# Design review: a minibinder for a JAB domain-containing protein

The target is a JAB domain-containing protein from Hyphomicrobiales, and the sequence here may cover just one domain.

Target sequence: MSRLRRKRMIFLAKGRLVTLADAVAQELARFAAPPESDREAGGILLGRYRGPHVEVLKCTTPMPEDRRTRFGFVRQDKGHQEIASREWFESGGAVNFVGEWHTHPERHPTPSWVDRRSWRKQLRRHKSDPLVFIIVGTAATYCEIGSDGHLVAMGKIG

Starting binder sequence: MSRREREDEEELERLIEKLSPENRAEVRRIIETSPSPEDLIDRAWALLDRILRNATEENEETAITDASILIQIVKVFERMERQ

Predicted starting complex, target first:
């Protein structure tokens, strides 16, 4: 195939697989480059469950009412939910909220205690389905999957 | 048949040939026996799930490689469905 073809992002842990559509990987990569602003970015992940596996098909990006600092991203803009609702409606219910993402300024990000506390709060709100949590660094992308109150770090496989 | 369709079929064949023998045979059976594009995609995901569930320490590398190839095959199926 073309030499310009990018590898898809695929993550695996304990028999659970997460894939990012090319469009999602490209969108997240825009925020991986050193930004003009040193403020963290983030949004939600939208996608489809395939049994225990998750296809991430779309993401949202920072919006005017979000709180963005160099130390964190707090999603507050109603537009994230509005996009989620529109995608759910347009897909006949197939595309759902499947998680969230944000950036860290370091090359190889790891979650802070605050990140994991926030993630566990999201898991309590979405008890029946696994959720995907992504941190975008300048050189690498970090992924965890959470279900039943447990978070598991995932390995990138291709 | 269009140029794009021929390219998709050639890509599909290349991907299938990269699979381990057992899973190559399973994908060919799925293609031959599935009554619809939706069923084909569903059965491909079911095979992927089985590969990952049945993986052992001894075959983990093969299982991961086949799963990665199956993701690419599913994407080809999705492109062909939209035609």

The site spans target strands carrying hydrophobic Ile10, Leu12, Leu17 and Ile157, along with polar Thr19, Arg48, Arg50, His53 and Glu55. Target loops add Arg3, Arg6, Lys7, Arg8, Gly15 and Pro52.

The 83-residue binder engages mainly through helices 3 and 4, and each round mutates the current lead, the best design so far. All structures and binding outcomes are computational estimates, and none has been measured.

## 1. K75D

K75D gives a large predicted gain over the starting design. Lys75, on binder helix 4, only grazes target Arg8, whereas Asp75 lies against it and forms a salt bridge. Binder Glu78 also pairs with that arginine, while binder Leu48 and Leu52 reach target Leu17 and Gly15, respectively. Replacing a like charge with an opposite one probably drives the gain. This variant becomes the current lead.

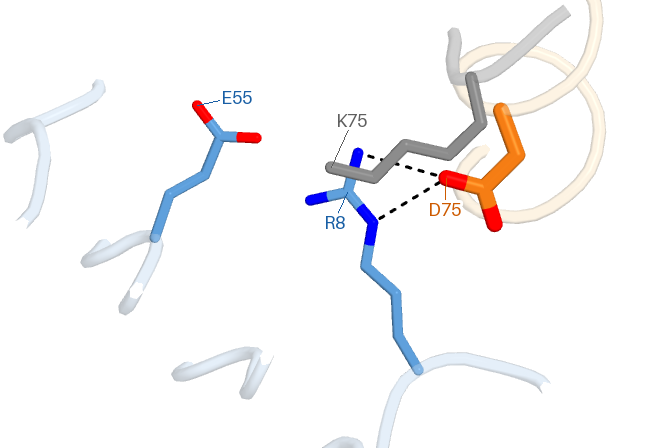
K75D beside target Arg8 and Glu55, with the old side chain gray, the new one orange and target residues blue. Dashes in these pictures mark polar contacts in a single prediction; the text follows the consensus of the predictions, so the two can differ.

## 2. V74M

With V74M, the modelled interaction gets much weaker. Val74 on binder helix 4 brushes target Arg8, but Met74 makes no lasting contact, and binder Leu48 loses target His53. These small changes do not readily explain so large a loss. The current lead stands.

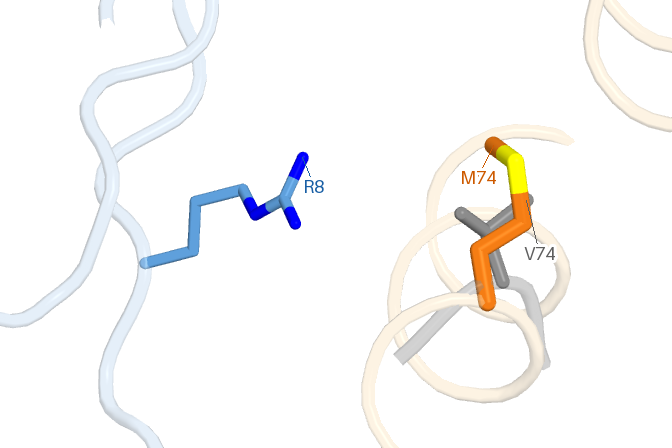
V74M near target Arg8.

## 3. W45F+L52E

Predicted affinity decreases sharply with W45F+L52E, and neither mutation is kept. On binder helix 3, Trp45 rests against target Leu17, Arg50, His53 and Glu55, while Leu52 covers target Leu12, Gly15 and Leu17. The variant cannot be placed reliably, so its contacts are unknown. Either the smaller ring or a charge on a hydrophobic patch could be responsible.

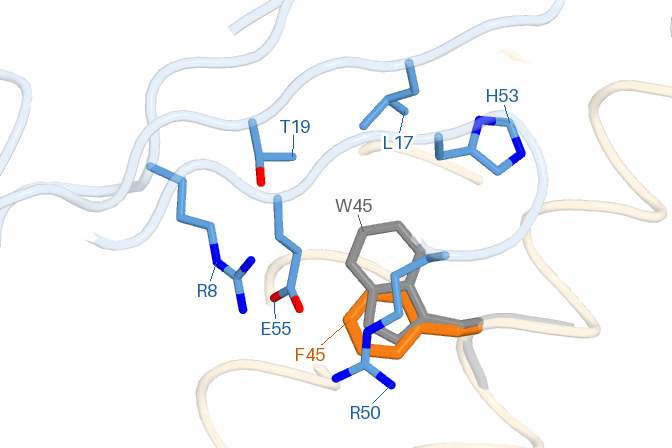
W45F, overlaid on the earlier design's pose, with target Arg50, His53 and Glu55.

## 4. W45I+S68Y

The predicted effect of W45I+S68Y is strongly negative, so the current lead stays. The binder loses its broad Trp45 ring, and helix 4 gains bulk where Ser68 only skims target Ile10. No dependable binding pose emerges. Lost tryptophan packing is a plausible cause, though neither mutation is isolated.

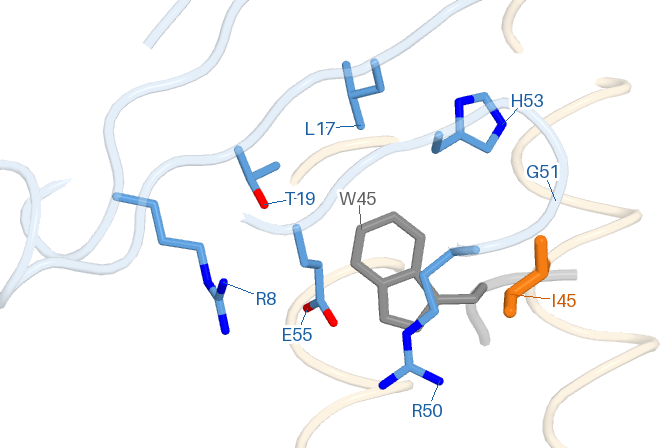
W45I near target Leu17, Arg50, His53 and Glu55.

## 5. L40R+R79E

L40R+R79E makes the modelled interaction stronger. On binder helix 4, Arg79 touches target Arg5 and sits near target Arg3, crowding positive charges together. Glu79 instead forms a salt bridge with Arg3. Binder position 40, on helix 3, has no persistent target contact before or after. The charge reversal is the likelier contributor, but the mutations are tested together, and both enter the current lead.

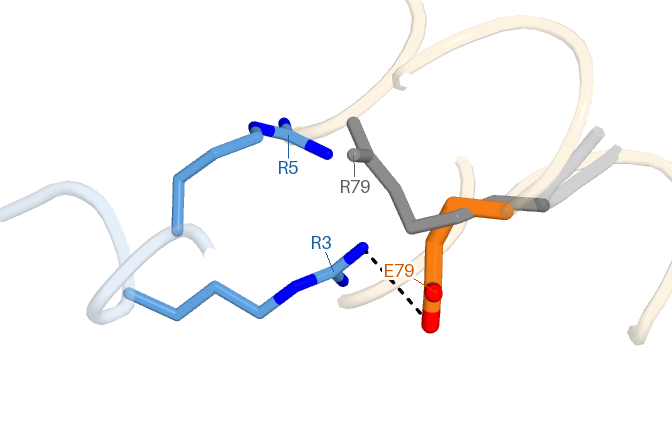
R79E beside target Arg3 and Arg5.

## 6. I64R+I71M

I64R+I71M brings a large predicted loss and is dropped. On binder helix 4, Arg64 still meets target Leu12 and Ile157, but places a charge beside them. Binder Met71 keeps the isoleucine's contacts with target Arg8, Ile10 and Thr19 and adds Leu17, while binder Leu48 loses target His53. Compact, branched hydrophobic side chains may fit these strands better than long, flexible ones.

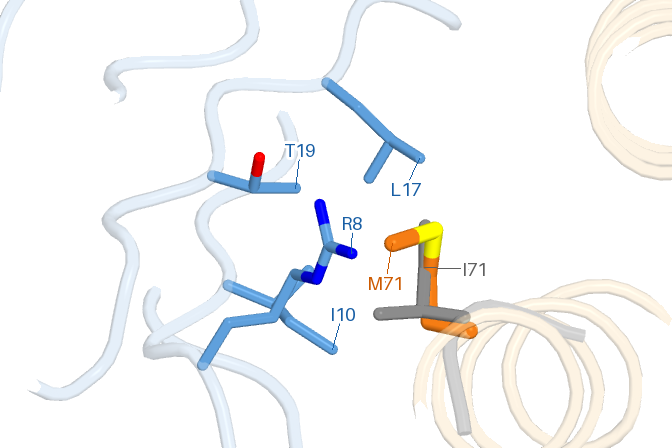
I71M among target Arg8, Ile10, Leu17 and Thr19.

## 7. E11R+L48R

With E11R+L48R, predicted affinity decreases greatly, and the current lead is retained. Glu11 on binder helix 1 lightly touches target Arg5, and Leu48 on helix 3 sits against target Leu17 and His53. The variant has no trustworthy pose. Repulsion near the target's basic N-terminus and a poor fit for binder Arg48 are both possible.

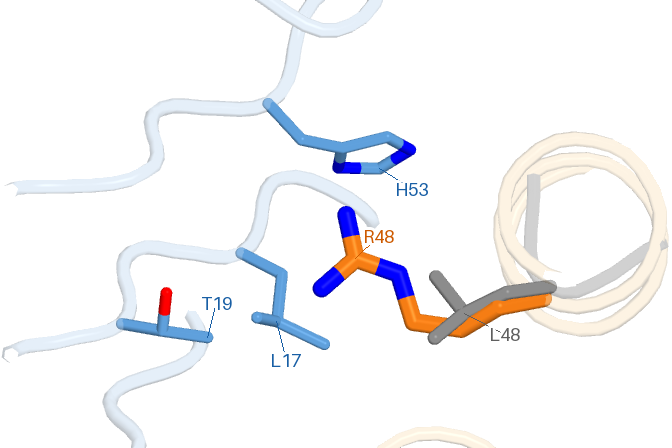
L48R, overlaid on the earlier design's pose, with target Leu17, Thr19 and His53.

## 8. S68A

S68A leaves predicted affinity about the same and is not adopted. Binder Ser68 has marginal contact with target Ile10 and Ile157, and Ala68 just grazes Ile10. The hydroxyl appears to contribute little.

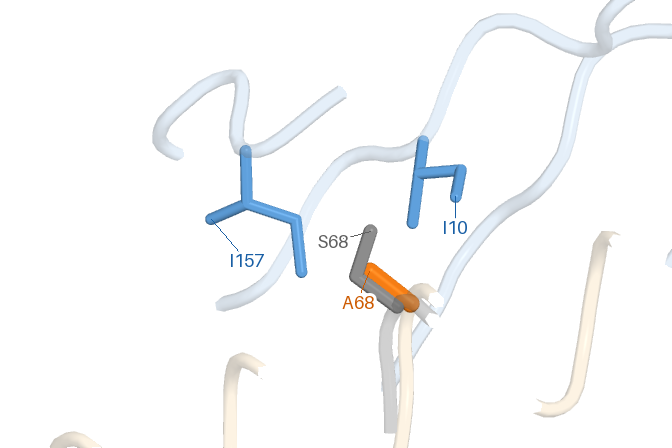
S68A near target Ile10 and Ile157.

## 9. S68A+V74M

The predicted effect of S68A+V74M is roughly neutral, so the current lead is unchanged. Binder Ala68 and Met74 only brush target Ile10 and Arg8, respectively. Target Arg6 gains a salt bridge with binder Glu79 but also comes near the like charge of binder Arg82. The loss from round 2 does not recur, suggesting that the effect of Met74 depends on the surrounding sequence.

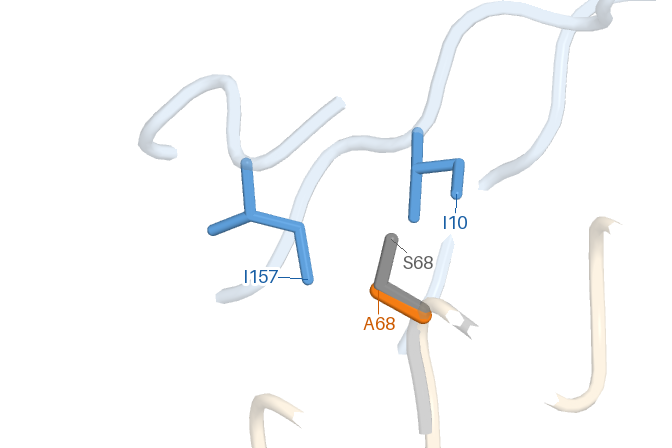
S68A in the double mutant, near target Ile10 and Ile157.

## 10. D8P+D75Y

The modelled interaction gets far weaker with D8P+D75Y, which is set aside. Asp8 on binder helix 1 forms salt bridges with target Arg3 and Arg5. Proline loses them and may also disturb the helix. Binder Tyr75 still touches target Arg8 but cannot pair with its charge, and binder Arg82 approaches target Arg6. Both mutations remove an acid facing a basic region, which probably explains the result.

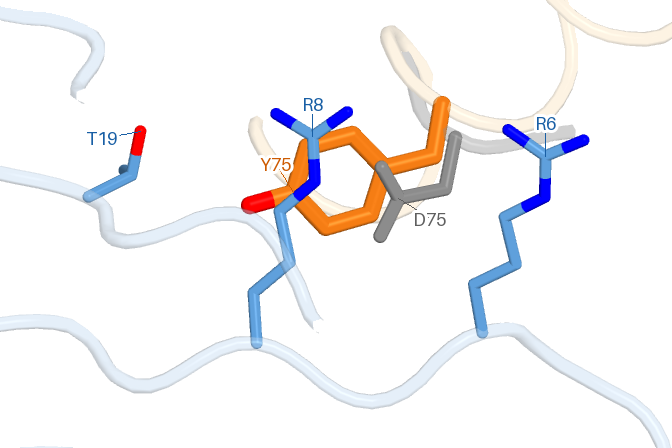
D75Y with target Arg6, Arg8 and Thr19.

## 11. S68Y+I71E

S68Y+I71E produces a large predicted loss and is not kept. Binder Tyr68 lies against target Ile10, Ile157 and Gly158. Binder Glu71 forms a salt bridge with target Arg8 while remaining against Ile10 and Thr19, and binder Glu78 trades target Arg8 for Arg50. The new contacts may not repay the cost of partly burying a carboxylate, or the tyrosine may crowd the interface.

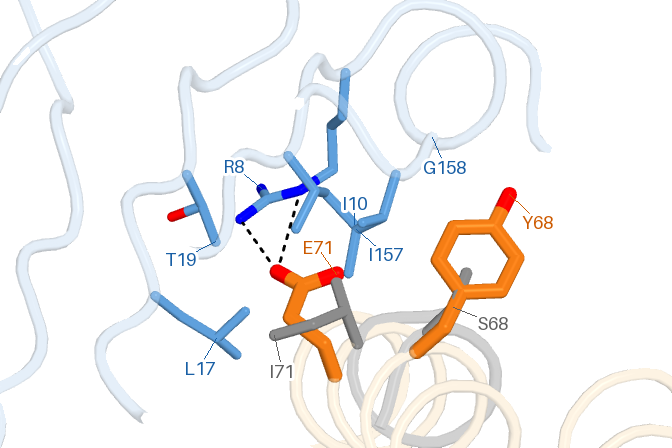
S68Y+I71E with target Arg8, Ile10, Thr19, Ile157 and Gly158.

## 12. E7H+L52N

For E7H+L52N the predicted effect is strongly negative, leaving the current lead in place. On binder helix 1, Glu7 skims target Met1 and Arg3, whereas His7 meets Ser2. Binder Asn52 keeps target Leu17 but loses Leu12 and Gly15. Binder Leu48 and Glu79 also lose target His53 and Arg3, respectively. A polar amide is probably a poor substitute for leucine on this hydrophobic patch.

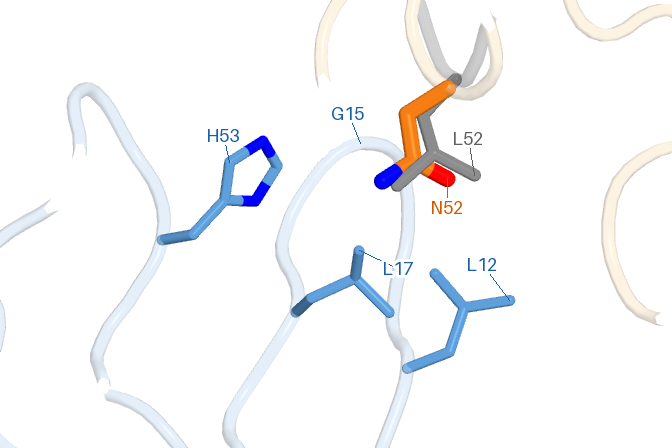
L52N near target Leu12, Gly15, Leu17 and His53.

## 13. E7V

E7V causes essentially no predicted change and is not carried forward. Binder Val7 gives up the glutamate's faint contacts with target Met1 and Arg3, suggesting that this position matters little. That points toward L52N as the cause in round 12, although His7 is not tested alone.

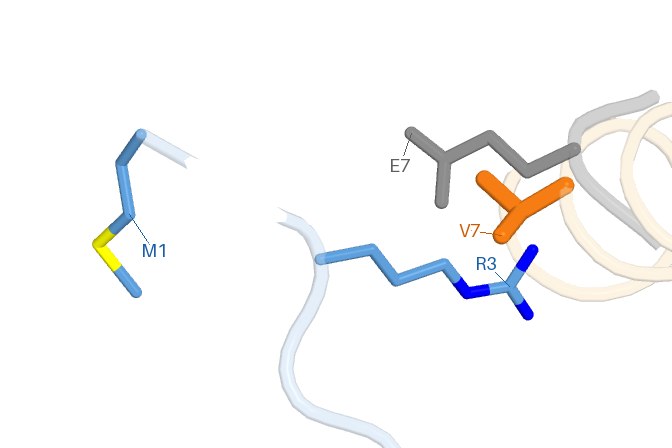
E7V near target Met1 and Arg3.

## 14. L52F

Predicted affinity decreases with L52F, so leucine stays. Binder Phe52 touches the same target residues, Leu12, Gly15 and Leu17, and the contacts alone do not explain the loss. The patch may prefer leucine's shape to a larger, flat ring.

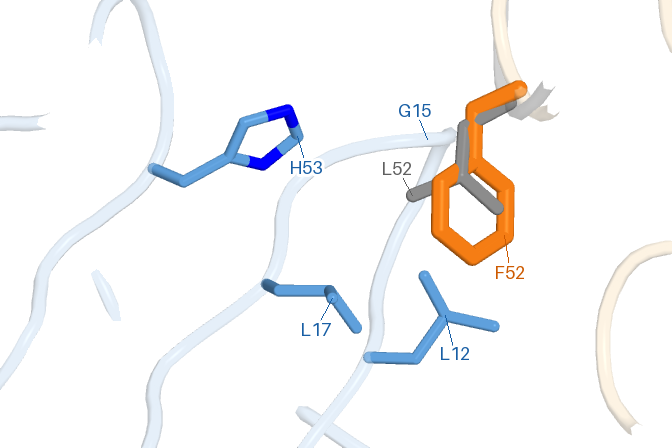
L52F against target Leu12, Gly15 and Leu17.

## 15. D75Y

D75Y alone makes the modelled interaction much weaker and is discarded. Binder Tyr75 stays against target Arg8 without the salt bridge. Binder Asp8 also loses its pairing with target Arg5, while binder Glu11 picks up target Leu4. With both lysine and tyrosine ranking well below aspartate, negative charge seems to be what position 75 needs.

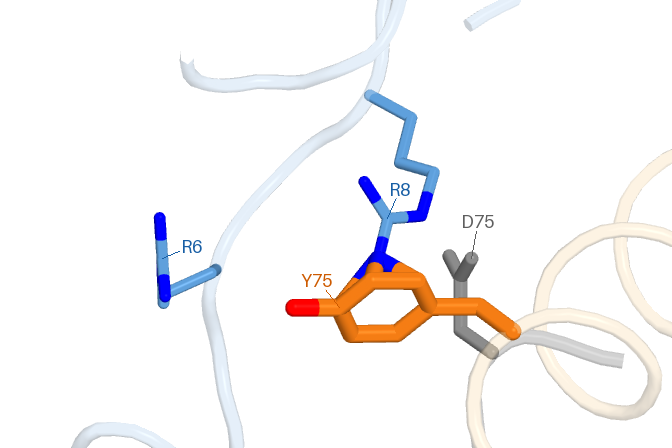
D75Y beside target Arg6 and Arg8.

## 16. V76L+E79R

V76L+E79R results in a predicted loss, and the current lead holds. On binder helix 4, Val76 touches target Arg5 and Glu79 pairs with target Arg3, but neither replacement keeps a stable contact. Binder Asp8 loses target Arg5 as well. This agrees with round 5 in suggesting an acid at position 79, though V76L may share responsibility.

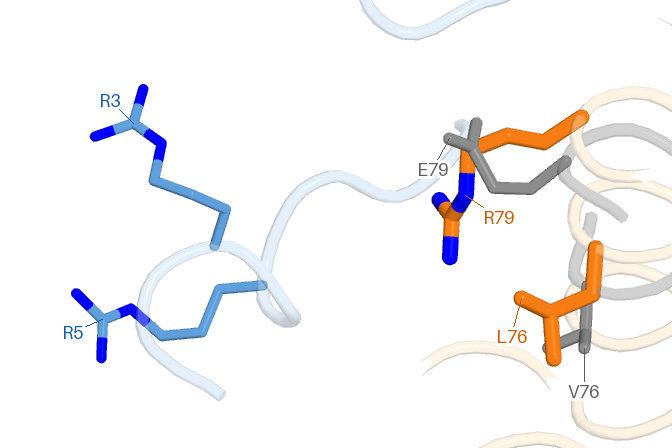
V76L+E79R near target Arg3 and Arg5.

## 17. L52N+E78Q

Predicted affinity decreases steeply with L52N+E78Q, and both mutations are dropped. Binder Asn52 hydrogen-bonds to the backbone of target Gly15 but leaves Leu12 and Leu17. Binder Gln78 replaces a like-charge approach to target Glu55 with a hydrogen bond, giving up the salt bridge to target Arg8. The hydrogen bonds apparently cannot make up for the lost packing and charge pairing.

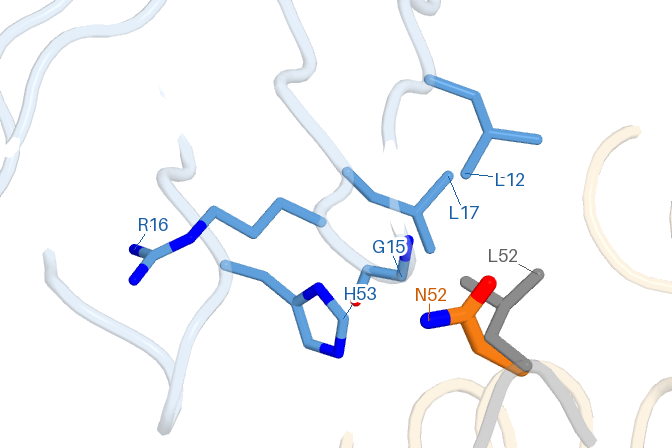
L52N with target Leu12, Gly15, Arg16 and Leu17.

## 18. L48V+V74M

The predicted effect of L48V+V74M is positive, and both mutations join the current lead. Binder Val48 loses target His53 and only grazes Leu17, while binder Met74, like the valine before it, just brushes target Arg8. Elsewhere, binder Trp45 reaches target Thr19, binder Asp75 hydrogen-bonds to the backbone of target Arg8, and binder Glu79 pairs with target Arg6. Binder Leu52 loses target Leu12. A smaller side chain at position 48 may let the helices settle differently, but neither mutation can be credited alone.

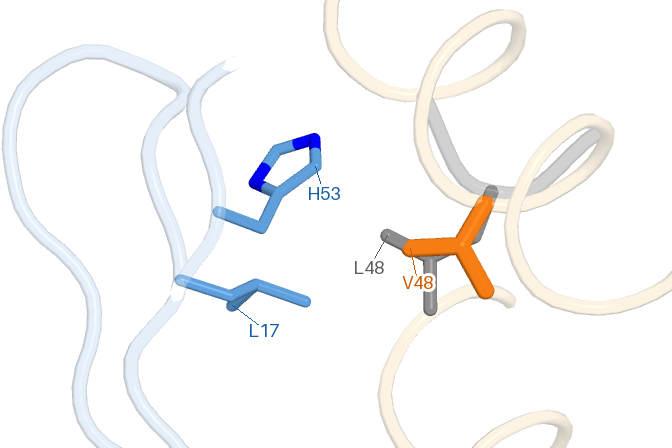
L48V near target Leu17 and His53.

## The best design

The round 18 variant ranks highest. It carries L40R+L48V+V74M+K75D+R79E and shows a large predicted gain over the start, with a confidently modelled interface.

Final binder sequence: MSRREREDEEELERLIEKLSPENRAEVRRIIETSPSPEDRIDRAWALVDRILRNATEENEETAITDASILIQIMDVFEEMERQ

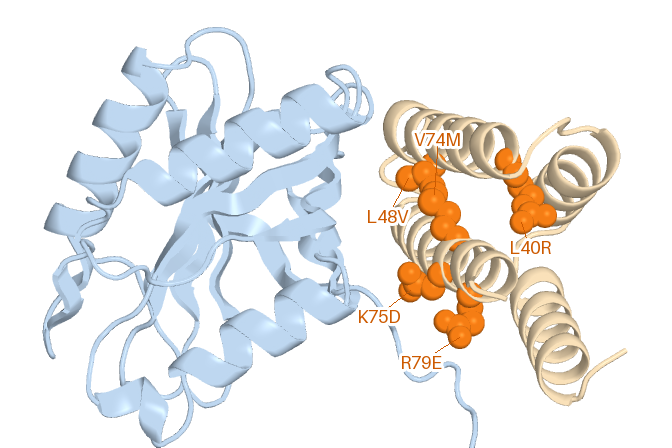
The final complex, with the target pale blue, the binder pale orange and side chains that differ from the start as orange spheres.

## What this target wants

The predictions favor acidic binder residues facing the target's arginine-rich N-terminal region. The clearest case is binder Asp75 at target Arg8. Binder Glu78 shares that arginine, and binder Asp8 and Glu79 meet target Arg3, though their support comes from paired mutations.

On the strands, the models favor well-fitted hydrophobic side chains: binder Trp45 across target Arg50, His53 and Glu55, binder Leu52 at target Gly15 and Leu17, and binder Ile64 and Ile71 at target Leu12 and Ile10, respectively. Binder Asp42 pairs with target Arg50 and binder Asp49 hydrogen-bonds to target His53 in both the starting and final designs, but neither is varied. In the binder, Val48 is favored together with Met74, whose effect varies with context, while Val7 and Ala68 are tolerated.

The predictions argue against removing the acid at binder position 75 or replacing Leu52 with a polar or aromatic residue. Less directly, they also disfavor shrinking Trp45, placing charges at binder positions 48, 64 or 71, and pointing more positive charge at the target's arginines.